# Shaping a minibinder to a MarR family regulator

A tryptophan, set in a helix among nonpolar neighbours, marked the binding site on this MarR family transcriptional regulator from Bacteroidota. The starting binder was a helical protein of 70 residues.

Target sequence: MAPYTQSIKPDAQIEIPGFVLERTAKRMKHFFQEQLSAAEADITVDQWVILHLLKRHDGLNQFEIAKASFKDAPTVTRILDLLCKKGLTIRITDDEDRRRFRVSLTEQGREKIEEVTPIINAGRKKAWQGISREQLGELVNILDTVFDNIND

Starting binder: MLEEEIKDILENIDDDEKADAAKDLYEKYFGEKISKEIILRQEAYSAFGPESAGFYLLLYIKKKYKKLNQ

A model of the two together, with the target as the first chain:
């Protein structure tokens, strides 16, 4: 007969935070892609991030977008190519540096953002249901601390 | 007090204006303008999160202030 073990409540579950992070990040990306696909929005979550940035920060160059979205420059260039083919963004010559370009929203791009925003908002409400503003702040602080510890 | 100013912005400033209010608060407390890189990163955080970029900027300010004022 095996003795009943008295488990240590929450601390034992904290021992695998890396797996919980990876699982949740992957599921969250798939969840938002499912929302976009179900609504036939015809954009990916990676494309949405760039459109979202440009809504308030039009004219960013590809390196600014890469840093902000935590993607490498070749990946950002591929996403921008796809957005351009869809008529959602255009490339503008950077007068001060010919090795880079600026990205601007087209009218179709602005219309796409308006179409997609309520879809994303509904997803946000579901995904973050039951999480207080205080809990969200603590989560962001913890994750940023971990990130800082492993970079530099 | 910084905590009370942050709470005031969160409660009384529209989401569209919170980021600008946060930038002003940063300049008030640190004597410099917040970098474009940090602003854009907080905007990216808001792509799927439940709060606007202004909220994440205020969190950044709070963390930096606490660290510097030990």
């Amino acid at each position: 007969m095996a003795p009943y073990t008295q488990s240590i409540k929450p601390d034992a579950q904290i021992e695998i935070p890396g797996f919980v992070l990876e699982r949740t990040a992957k599921r969250m990306k798939h969840f938002f892609q499912e929302q976009l696909s179900a609504a036939e929005a015809d954009i990916t979550v990676d494309q949405w991030v760039i459109l979202h940035l440009l809504k308030r920060h039009d004219g960013l160059n590809q390196f600014e977008i890469a840093k902000a979205s935590f993607k490498d420059a070749p990946t950002v260039t591929r996403i921008l190519d796809l957005l351009c083919k869809k008529g959602l963004t255009i490339r503008i010559t950077d007068d001060e540096d010919r090795r880079r370009f600026r990205v601007s929203l087209t009218e179709q791009g602005r219309e796409k953002i308006e179409e997609v925003t309520p879809i994303i908002n509904a997803g946000r409400k579901k995904a973050w249901q039951g999480i207080s503003r205080e809990q969200l702040g603590e989560l962001v602080n913890i994750l940023d601390t971990v990130f800082d510890n492993i970079n530099d | 007090m910084l905590e009370e100013e942050i709470k005031d912005i969160l409660e009384n400033i529209d989401d569209d204006e919170k980021a600008d209010a946060a930038k002003d608060l940063y300049e008030k407390y640190f004597g410099e303008k917040i970098s474009k890189e940090i602003i854009l990163r907080q905007e990216a955080y808001s792509a799927f999160g439940p709060e606007s970029a202004g909220f994440y900027l205020l969190l950044y300010i709070k963390k930096k202030y606490k660290k510097l004022n030990q």

All structures were computed, and whether binding rose, fell or held was likewise decided by calculation rather than measurement. Each candidate was made from, and compared with, the best design so far, called the incumbent. Residues belong to the binder unless identified as the target's.

## 1. Tyr45, Phe55 and Leu59

Per the model, binding after mutating tyrosine 45 to phenylalanine, phenylalanine 55 to leucine and leucine 59 to arginine moved sharply downward. Without its hydroxyl, residue 45 lost a hydrogen bond to target Asp144. In the fourth helix, Leu55 no longer rested on target Arg133 and Leu136, and Arg59 gave up target Val140. Any of these losses could have contributed.

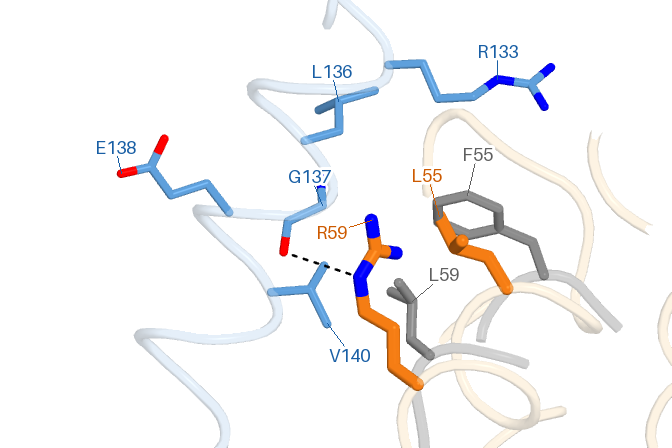
Leucine 59 to arginine and phenylalanine 55 to leucine near target Arg133, Leu136 and Val140, with old side chains gray, new ones orange and target residues blue. These views use one predicted model apiece and draw its polar contacts as dashes; a bond that most other predictions lack is treated as absent in the text.

## 2. Leu10 and Glu43

Introduced into the incumbent, leucine 10 to lysine and glutamate 43 to aspartate produced a large predicted loss in binding. Asp43, in the third helix, kept the salt bridge to target Arg56 but stopped packing against target Leu53 and His57, suggesting that length mattered as well as charge. Lys10 traded packing on target Arg133 for a backbone hydrogen bond.

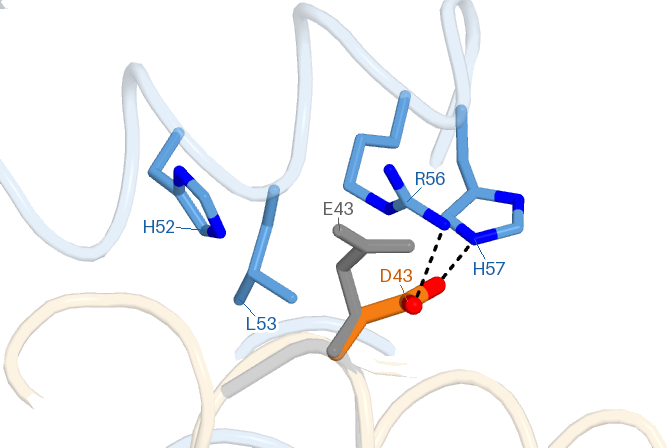
Glutamate 43 to aspartate beside target His52, Leu53, Arg56 and His57.

## 3. Leu10, Ala19 and Ala47

Introducing leucine 10 to tryptophan, alanine 19 to glutamine and alanine 47 to valine was predicted to lower binding. Trp10 and Gln19 only grazed the target. Val47 packed against target Val49 and His52, but lost alanine's backbone hydrogen bonds to target Trp48 and Arg124. A branched side chain may have held the end of the third helix too far away.

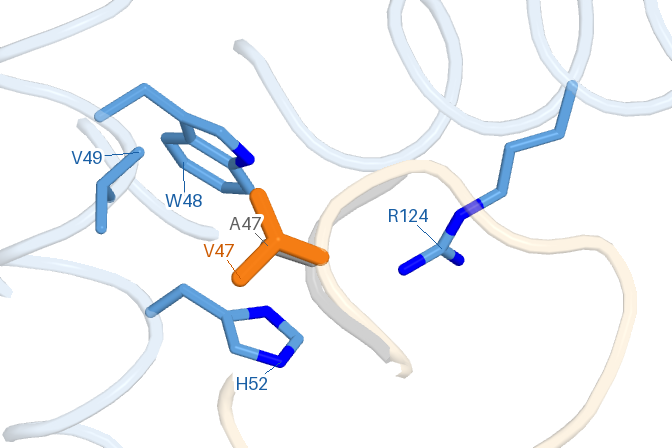
Alanine 47 to valine among target Trp48, Val49, His52 and Arg124.

## 4. Leu10 and Lys36

Versus the incumbent, the variant with leucine 10 to aspartate and lysine 36 to proline was probably the weaker binder in the model. Asp10 formed a salt bridge with target Arg133, while Pro36 lost both packing and a salt bridge with target Glu64. Proline, which lacks a backbone NH, may also have unsettled the third helix.

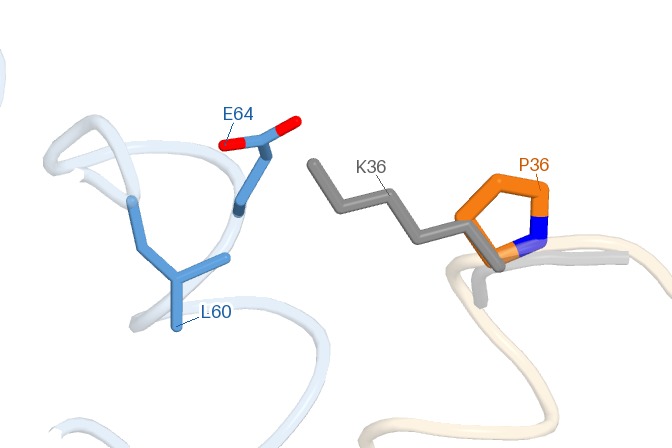
Lysine 36 to proline near target Leu60 and Glu64.

## 5. Lys36 and Glu43

The predicted effect of lysine 36 to arginine and glutamate 43 to asparagine on binding was negative. Arg36 preserved the pairing with target Glu64 but approached the like charge of target Arg102. Neutral Asn43 lost the salt bridge to target Arg56 and the hydrogen bond to target His57. Both mutations plausibly worsened the charge match.

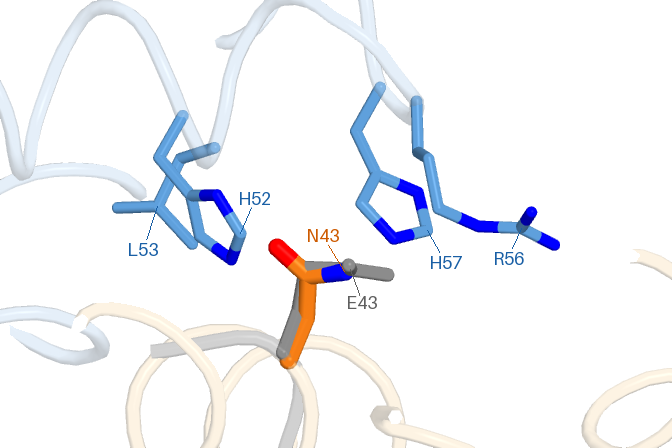
Glutamate 43 to asparagine beside target His52, Leu53, Arg56 and His57.

## 6. Asp16 and Phe55

Per the model, binding after mutating aspartate 16 to leucine and phenylalanine 55 to leucine moved downward. Loop residue 16 merely brushed target Arg56 in either form. Leu55 still met target Arg133 but no longer reached target Leu136, so the loss of the broad aromatic ring was the likelier cause.

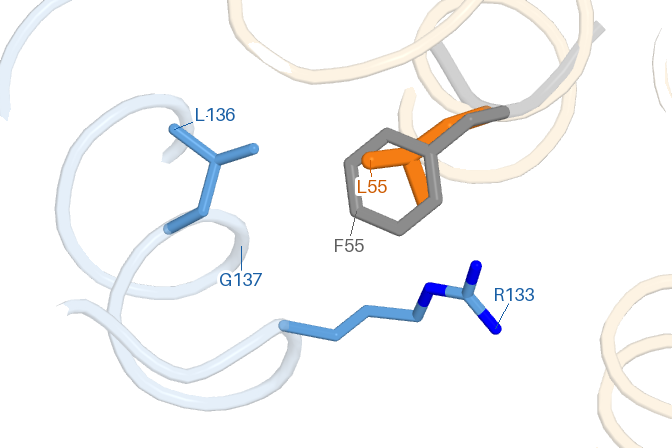
Phenylalanine 55 to leucine near target Arg133, Leu136 and Gly137.

## 7. Ala44 and Leu59

Introduced into the incumbent, alanine 44 to valine and leucine 59 to alanine produced no net change in predicted binding. Val44 filled space against target Leu53, Ala68 and Ser69, where alanine had made little contact. Ala59 exchanged packing on target Gly137 and Val140 for a backbone hydrogen bond to target Asn141. A gain and a loss may have cancelled, and the starting design remained the incumbent.

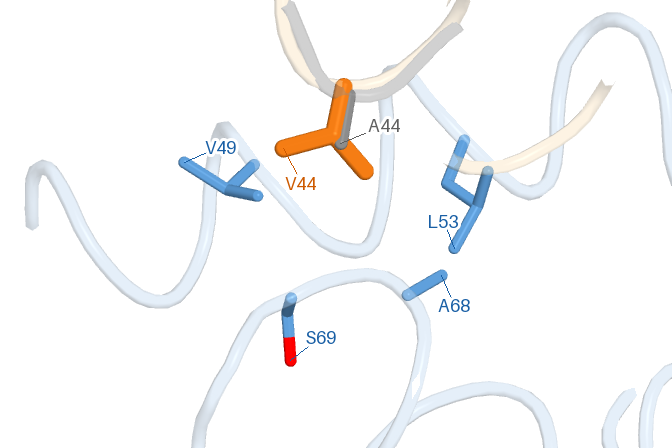
Alanine 44 to valine among target Val49, Leu53, Ala68 and Ser69.

## 8. Arg41, Ala44 and Lys63

Introducing arginine 41 to glutamine, alanine 44 to valine and lysine 63 to arginine was predicted to raise binding. Gln41 settled against target Ala68 and Phe70, and Val44 against target Val49, Leu53, Ala68 and Ser69. Lys63, in the fourth helix, had hydrogen-bonded to target Thr145. Arginine's broader tip kept that bond, added one to target Asn141 and formed a salt bridge with target Asp148. The individual contributions were not separated, and all three mutations passed into the new incumbent.

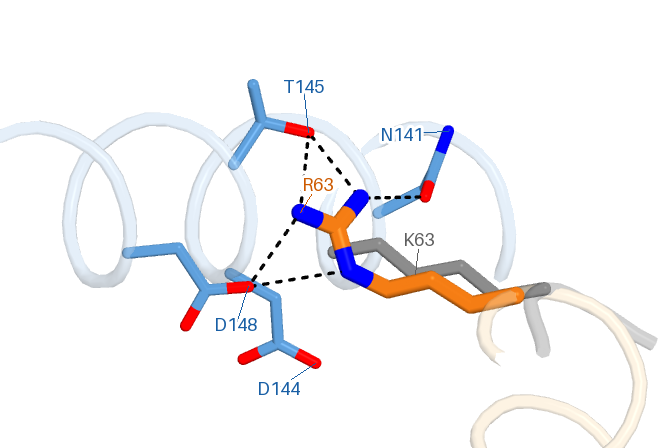
Lysine 63 to arginine beside target Asn141, Asp144, Thr145 and Asp148.

## 9. Glu37, Phe48 and Arg63

Versus the incumbent, the variant with glutamate 37 to aspartate, phenylalanine 48 to tryptophan and arginine 63 to lysine was predicted to be the weaker binder. Asp37 still paired with target Lys67. Loop residue Phe48 had occupied a pocket of target Phe32, Val45, Trp48, Val49 and Ile120. The larger indole shifted from target Trp48 and Ile120 toward target Met28 and Lys29, perhaps fitting less well. Lys63 retained only the salt bridge to target Asp148.

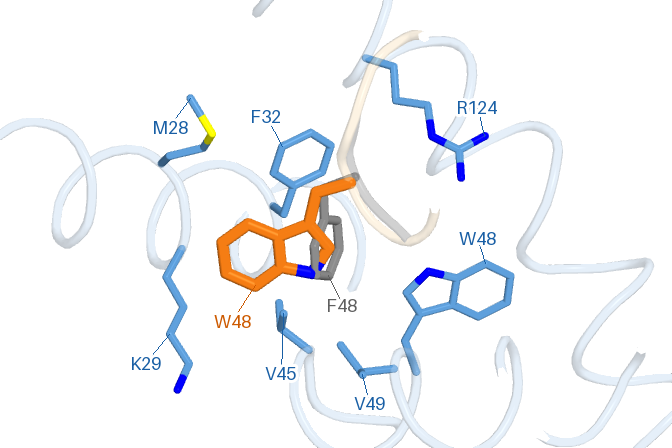
Phenylalanine 48 to tryptophan among target Met28, Lys29, Phe32, Val45, Trp48 and Val49.

## 10. Ala47 and Pro50

The predicted effect of alanine 47 to aspartate and proline 50 to leucine on binding was strongly negative. Asp47 gained a salt bridge to target Arg56, but lost the backbone hydrogen bond to target Trp48, and nearby Glu43 and Ser46 lost theirs to target His52. Leu50 kept contact with target Trp128 but left target Leu136. Added bulk and the loss of proline's rigidity may have distorted the turn.

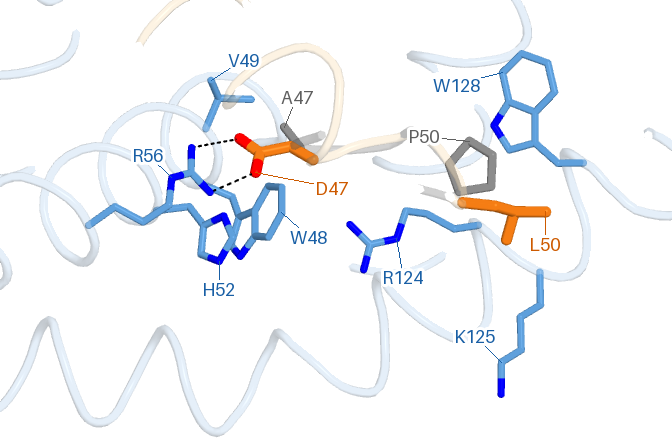
Alanine 47 to aspartate and proline 50 to leucine near target Trp48, His52, Arg56, Arg124 and Trp128.

## 11. Leu59 and Arg63

Per the model, binding after mutating leucine 59 to alanine and arginine 63 to glutamate moved downward. Ala59 again gave up target Gly137 and Val140. Glu63 lost arginine's hydrogen bonds and salt bridge, and only leaned on target Asn141. A negative charge was presumably ill suited to a surface bearing target Asp144 and Asp148.

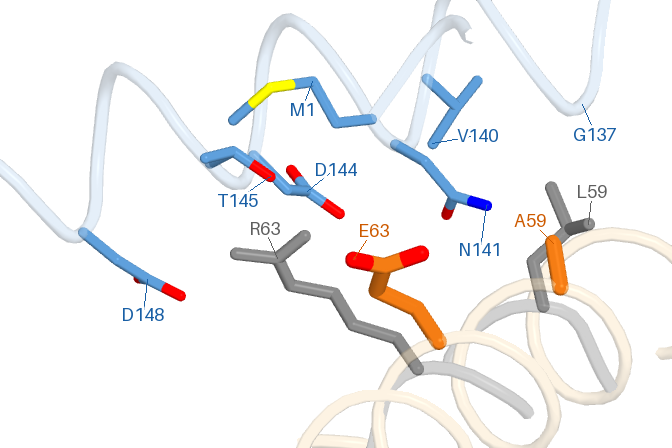
Arginine 63 to glutamate and leucine 59 to alanine near target Val140, Asn141, Asp144 and Asp148.

## 12. Glu51 and Lys66

Introduced into the incumbent, glutamate 51 to leucine and lysine 66 to asparagine produced a predicted loss in binding. Residue 66 made no lasting target contact in either form. In the loop, Leu51 kept its packing on target Leu136 but could not pair with target Arg133, and Phe55 slipped off target Leu136. The missing salt bridge was the simplest explanation.

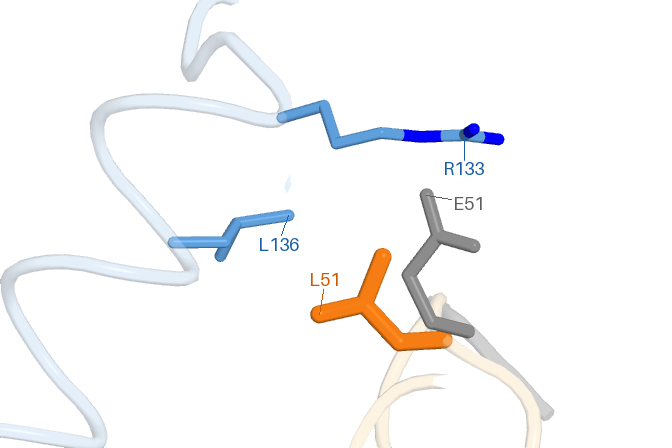
Glutamate 51 to leucine beside target Arg133 and Leu136.

## 13. Phe48, Gly49 and Glu51

Introducing phenylalanine 48 to leucine, glycine 49 to serine and glutamate 51 to phenylalanine was predicted to lower binding. Leu48 touched only target Phe32 and Ile120 within the pocket, while Ser49 kept the backbone hydrogen bond to target Arg124. Phe51 replaced the salt bridge to target Arg133 with packing, and Phe55 again left target Leu136. The resemblance to candidate 12 cast suspicion on position 51.

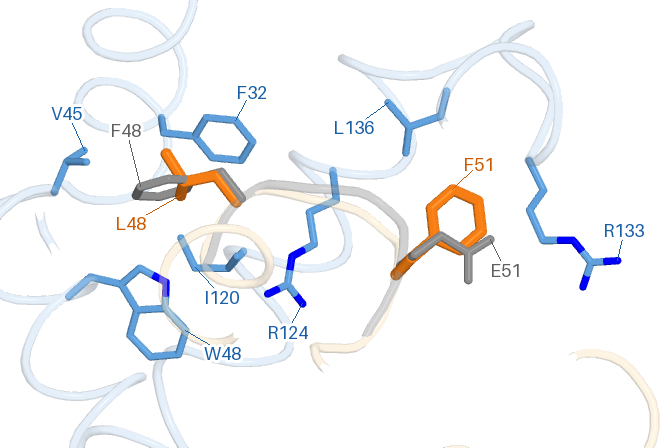
Phenylalanine 48 to leucine and glutamate 51 to phenylalanine near target Phe32, Ile120, Arg133 and Leu136.

## 14. Lys36 and Glu43

Versus the incumbent, the variant with lysine 36 to threonine and glutamate 43 to aspartate was probably the weaker binder in the model. Thr36 lost the salt bridge to target Glu64. Asp43 again kept its polar bonds but lost packing against target Leu53 and His57. Both positions appeared to need a long charged side chain.

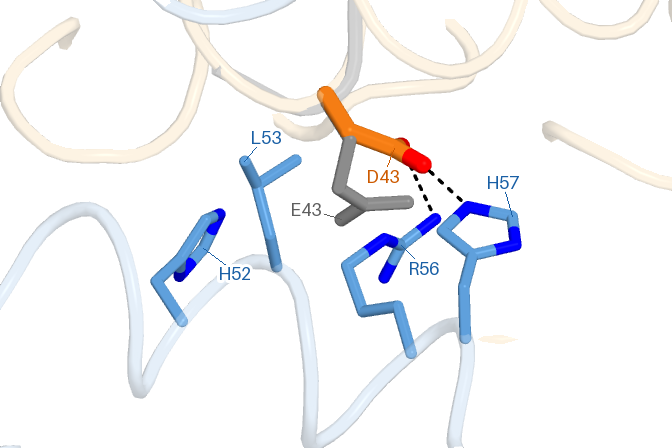
Glutamate 43 to aspartate beside target His52, Leu53, Arg56 and His57.

## 15. Glu37 and Phe48

The predicted effect of glutamate 37 to tyrosine and phenylalanine 48 to alanine on binding was strongly negative. Tyr37 lay against target Glu64 and Lys67 but forfeited the salt bridge to the latter. Ala48 touched only target Phe32 and lost the backbone hydrogen bond to target Trp128. A methyl group probably left too much of the pocket empty.

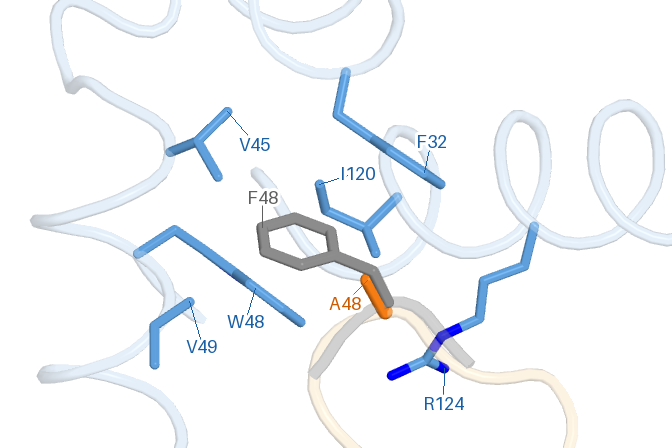
Phenylalanine 48 to alanine among target Phe32, Val45, Trp48, Val49 and Ile120.

## 16. Lys18, Leu40 and Phe55

Per the model, binding after mutating lysine 18 to aspartate, leucine 40 to glutamine and phenylalanine 55 to alanine moved sharply downward. Asp18 removed a like charge near target Arg133 but made no lasting contact. Gln40 kept leucine's partners, target Leu53, His57 and Leu60, though a polar amide probably suited this largely nonpolar patch less well. Ala55 lost its hold on the target, and Tyr56 came away from target Val140.

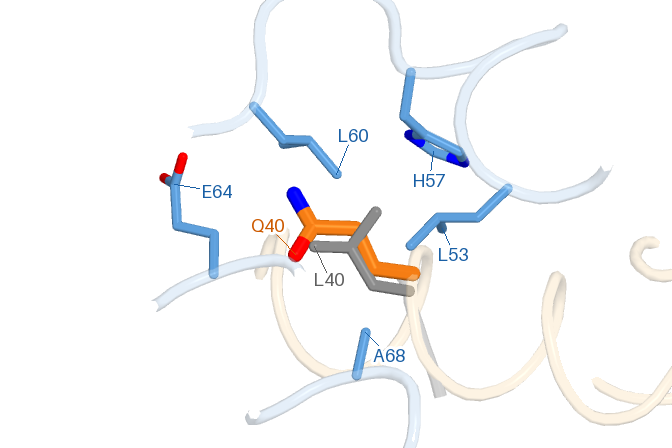
Leucine 40 to glutamine near target Leu53, His57 and Leu60.

## 17. Gln42 and Phe48

Introduced into the incumbent, glutamine 42 to lysine and phenylalanine 48 to leucine produced a predicted gain in binding. Gln42 had made no stable contact, whereas Lys42 formed a salt bridge with target Asp144, and Tyr45 now packed against target Val140 and Asp144. Leu48 packed only against target Phe32 but, unlike alanine, kept the backbone hydrogen bond to target Trp128.

The new salt bridge was a plausible source of the gain, although neither mutation was tested alone. Leucine at position 48 was at least tolerated, which suggested that the other mutations had burdened candidate 13. This design became the incumbent.

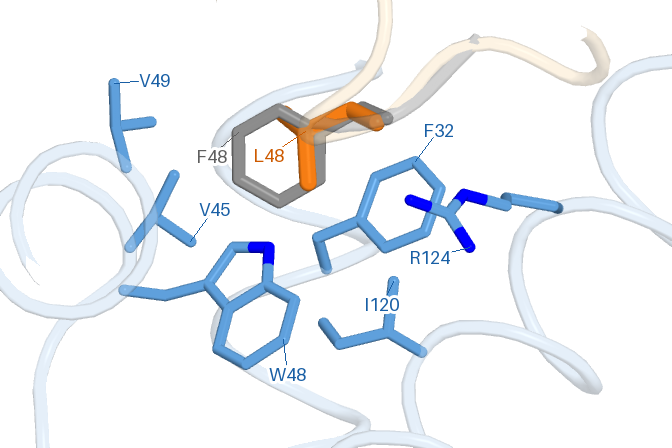
Phenylalanine 48 to leucine among target Phe32, Val45, Trp48, Val49 and Ile120.

## 18. Lys18 and Gly49

Introducing lysine 18 to glutamine and glycine 49 to serine was predicted to lower binding greatly. The variant could not be placed reliably on the target, so contacts offered no explanation. Gly49 had hydrogen-bonded through its backbone to target Arg124, and the turn may have favored glycine's flexibility. Serine had kept that bond in candidate 13, however, so the cause remained uncertain.

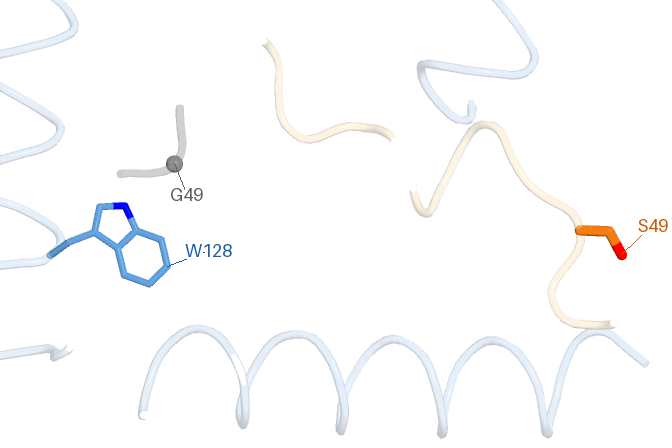
Glycine 49 to serine near target Trp128, with the variant laid onto the earlier design's pose.

## The final design

Candidate 17 was the best overall, with a confidently modelled interface and far better predicted binding than the starting design. It carried arginine 41 to glutamine, glutamine 42 to lysine, alanine 44 to valine, phenylalanine 48 to leucine and lysine 63 to arginine.

Final binder: MLEEEIKDILENIDDDEKADAAKDLYEKYFGEKISKEIILQKEVYSALGPESAGFYLLLYIKRKYKKLNQ

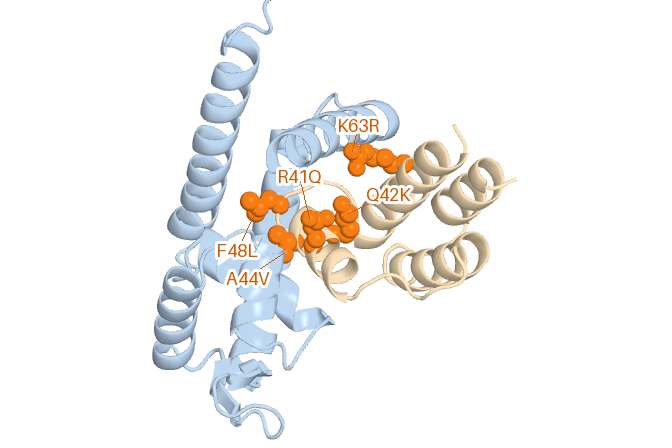
The final complex, with the target pale blue, the binder pale orange and side chains that differ from the start as orange spheres.

## What the predictions favored

Because mutations came in groups, these preferences were inferences. At the centre, the predictions favored a compact turn: small Ala47 and Gly49 bonded through their backbones to target Arg124, leucine or phenylalanine at 48 against target Phe32, and Pro50 against target Trp128 and Leu136. Nonpolar side chains suited both flanks, with Leu40 and Val44 around target Leu53, and Phe55 and Leu59 along the helix bearing target Leu136 and Val140.

Around this core they favored long, complementary charges. Lys42 and Arg63 faced target Asp144 and Asp148, supported by the hydroxyl of Tyr45. Lys36, Glu37, Glu43 and Glu51 faced target Glu64, Lys67, Arg56 and Arg133, respectively.

The mutations to avoid were those that shortened or neutralized residues 36 and 43, removed the acid at 51, reversed the charge at 63, shrank Phe55, crowded positions 47 and 49, or put alanine or tryptophan at 48.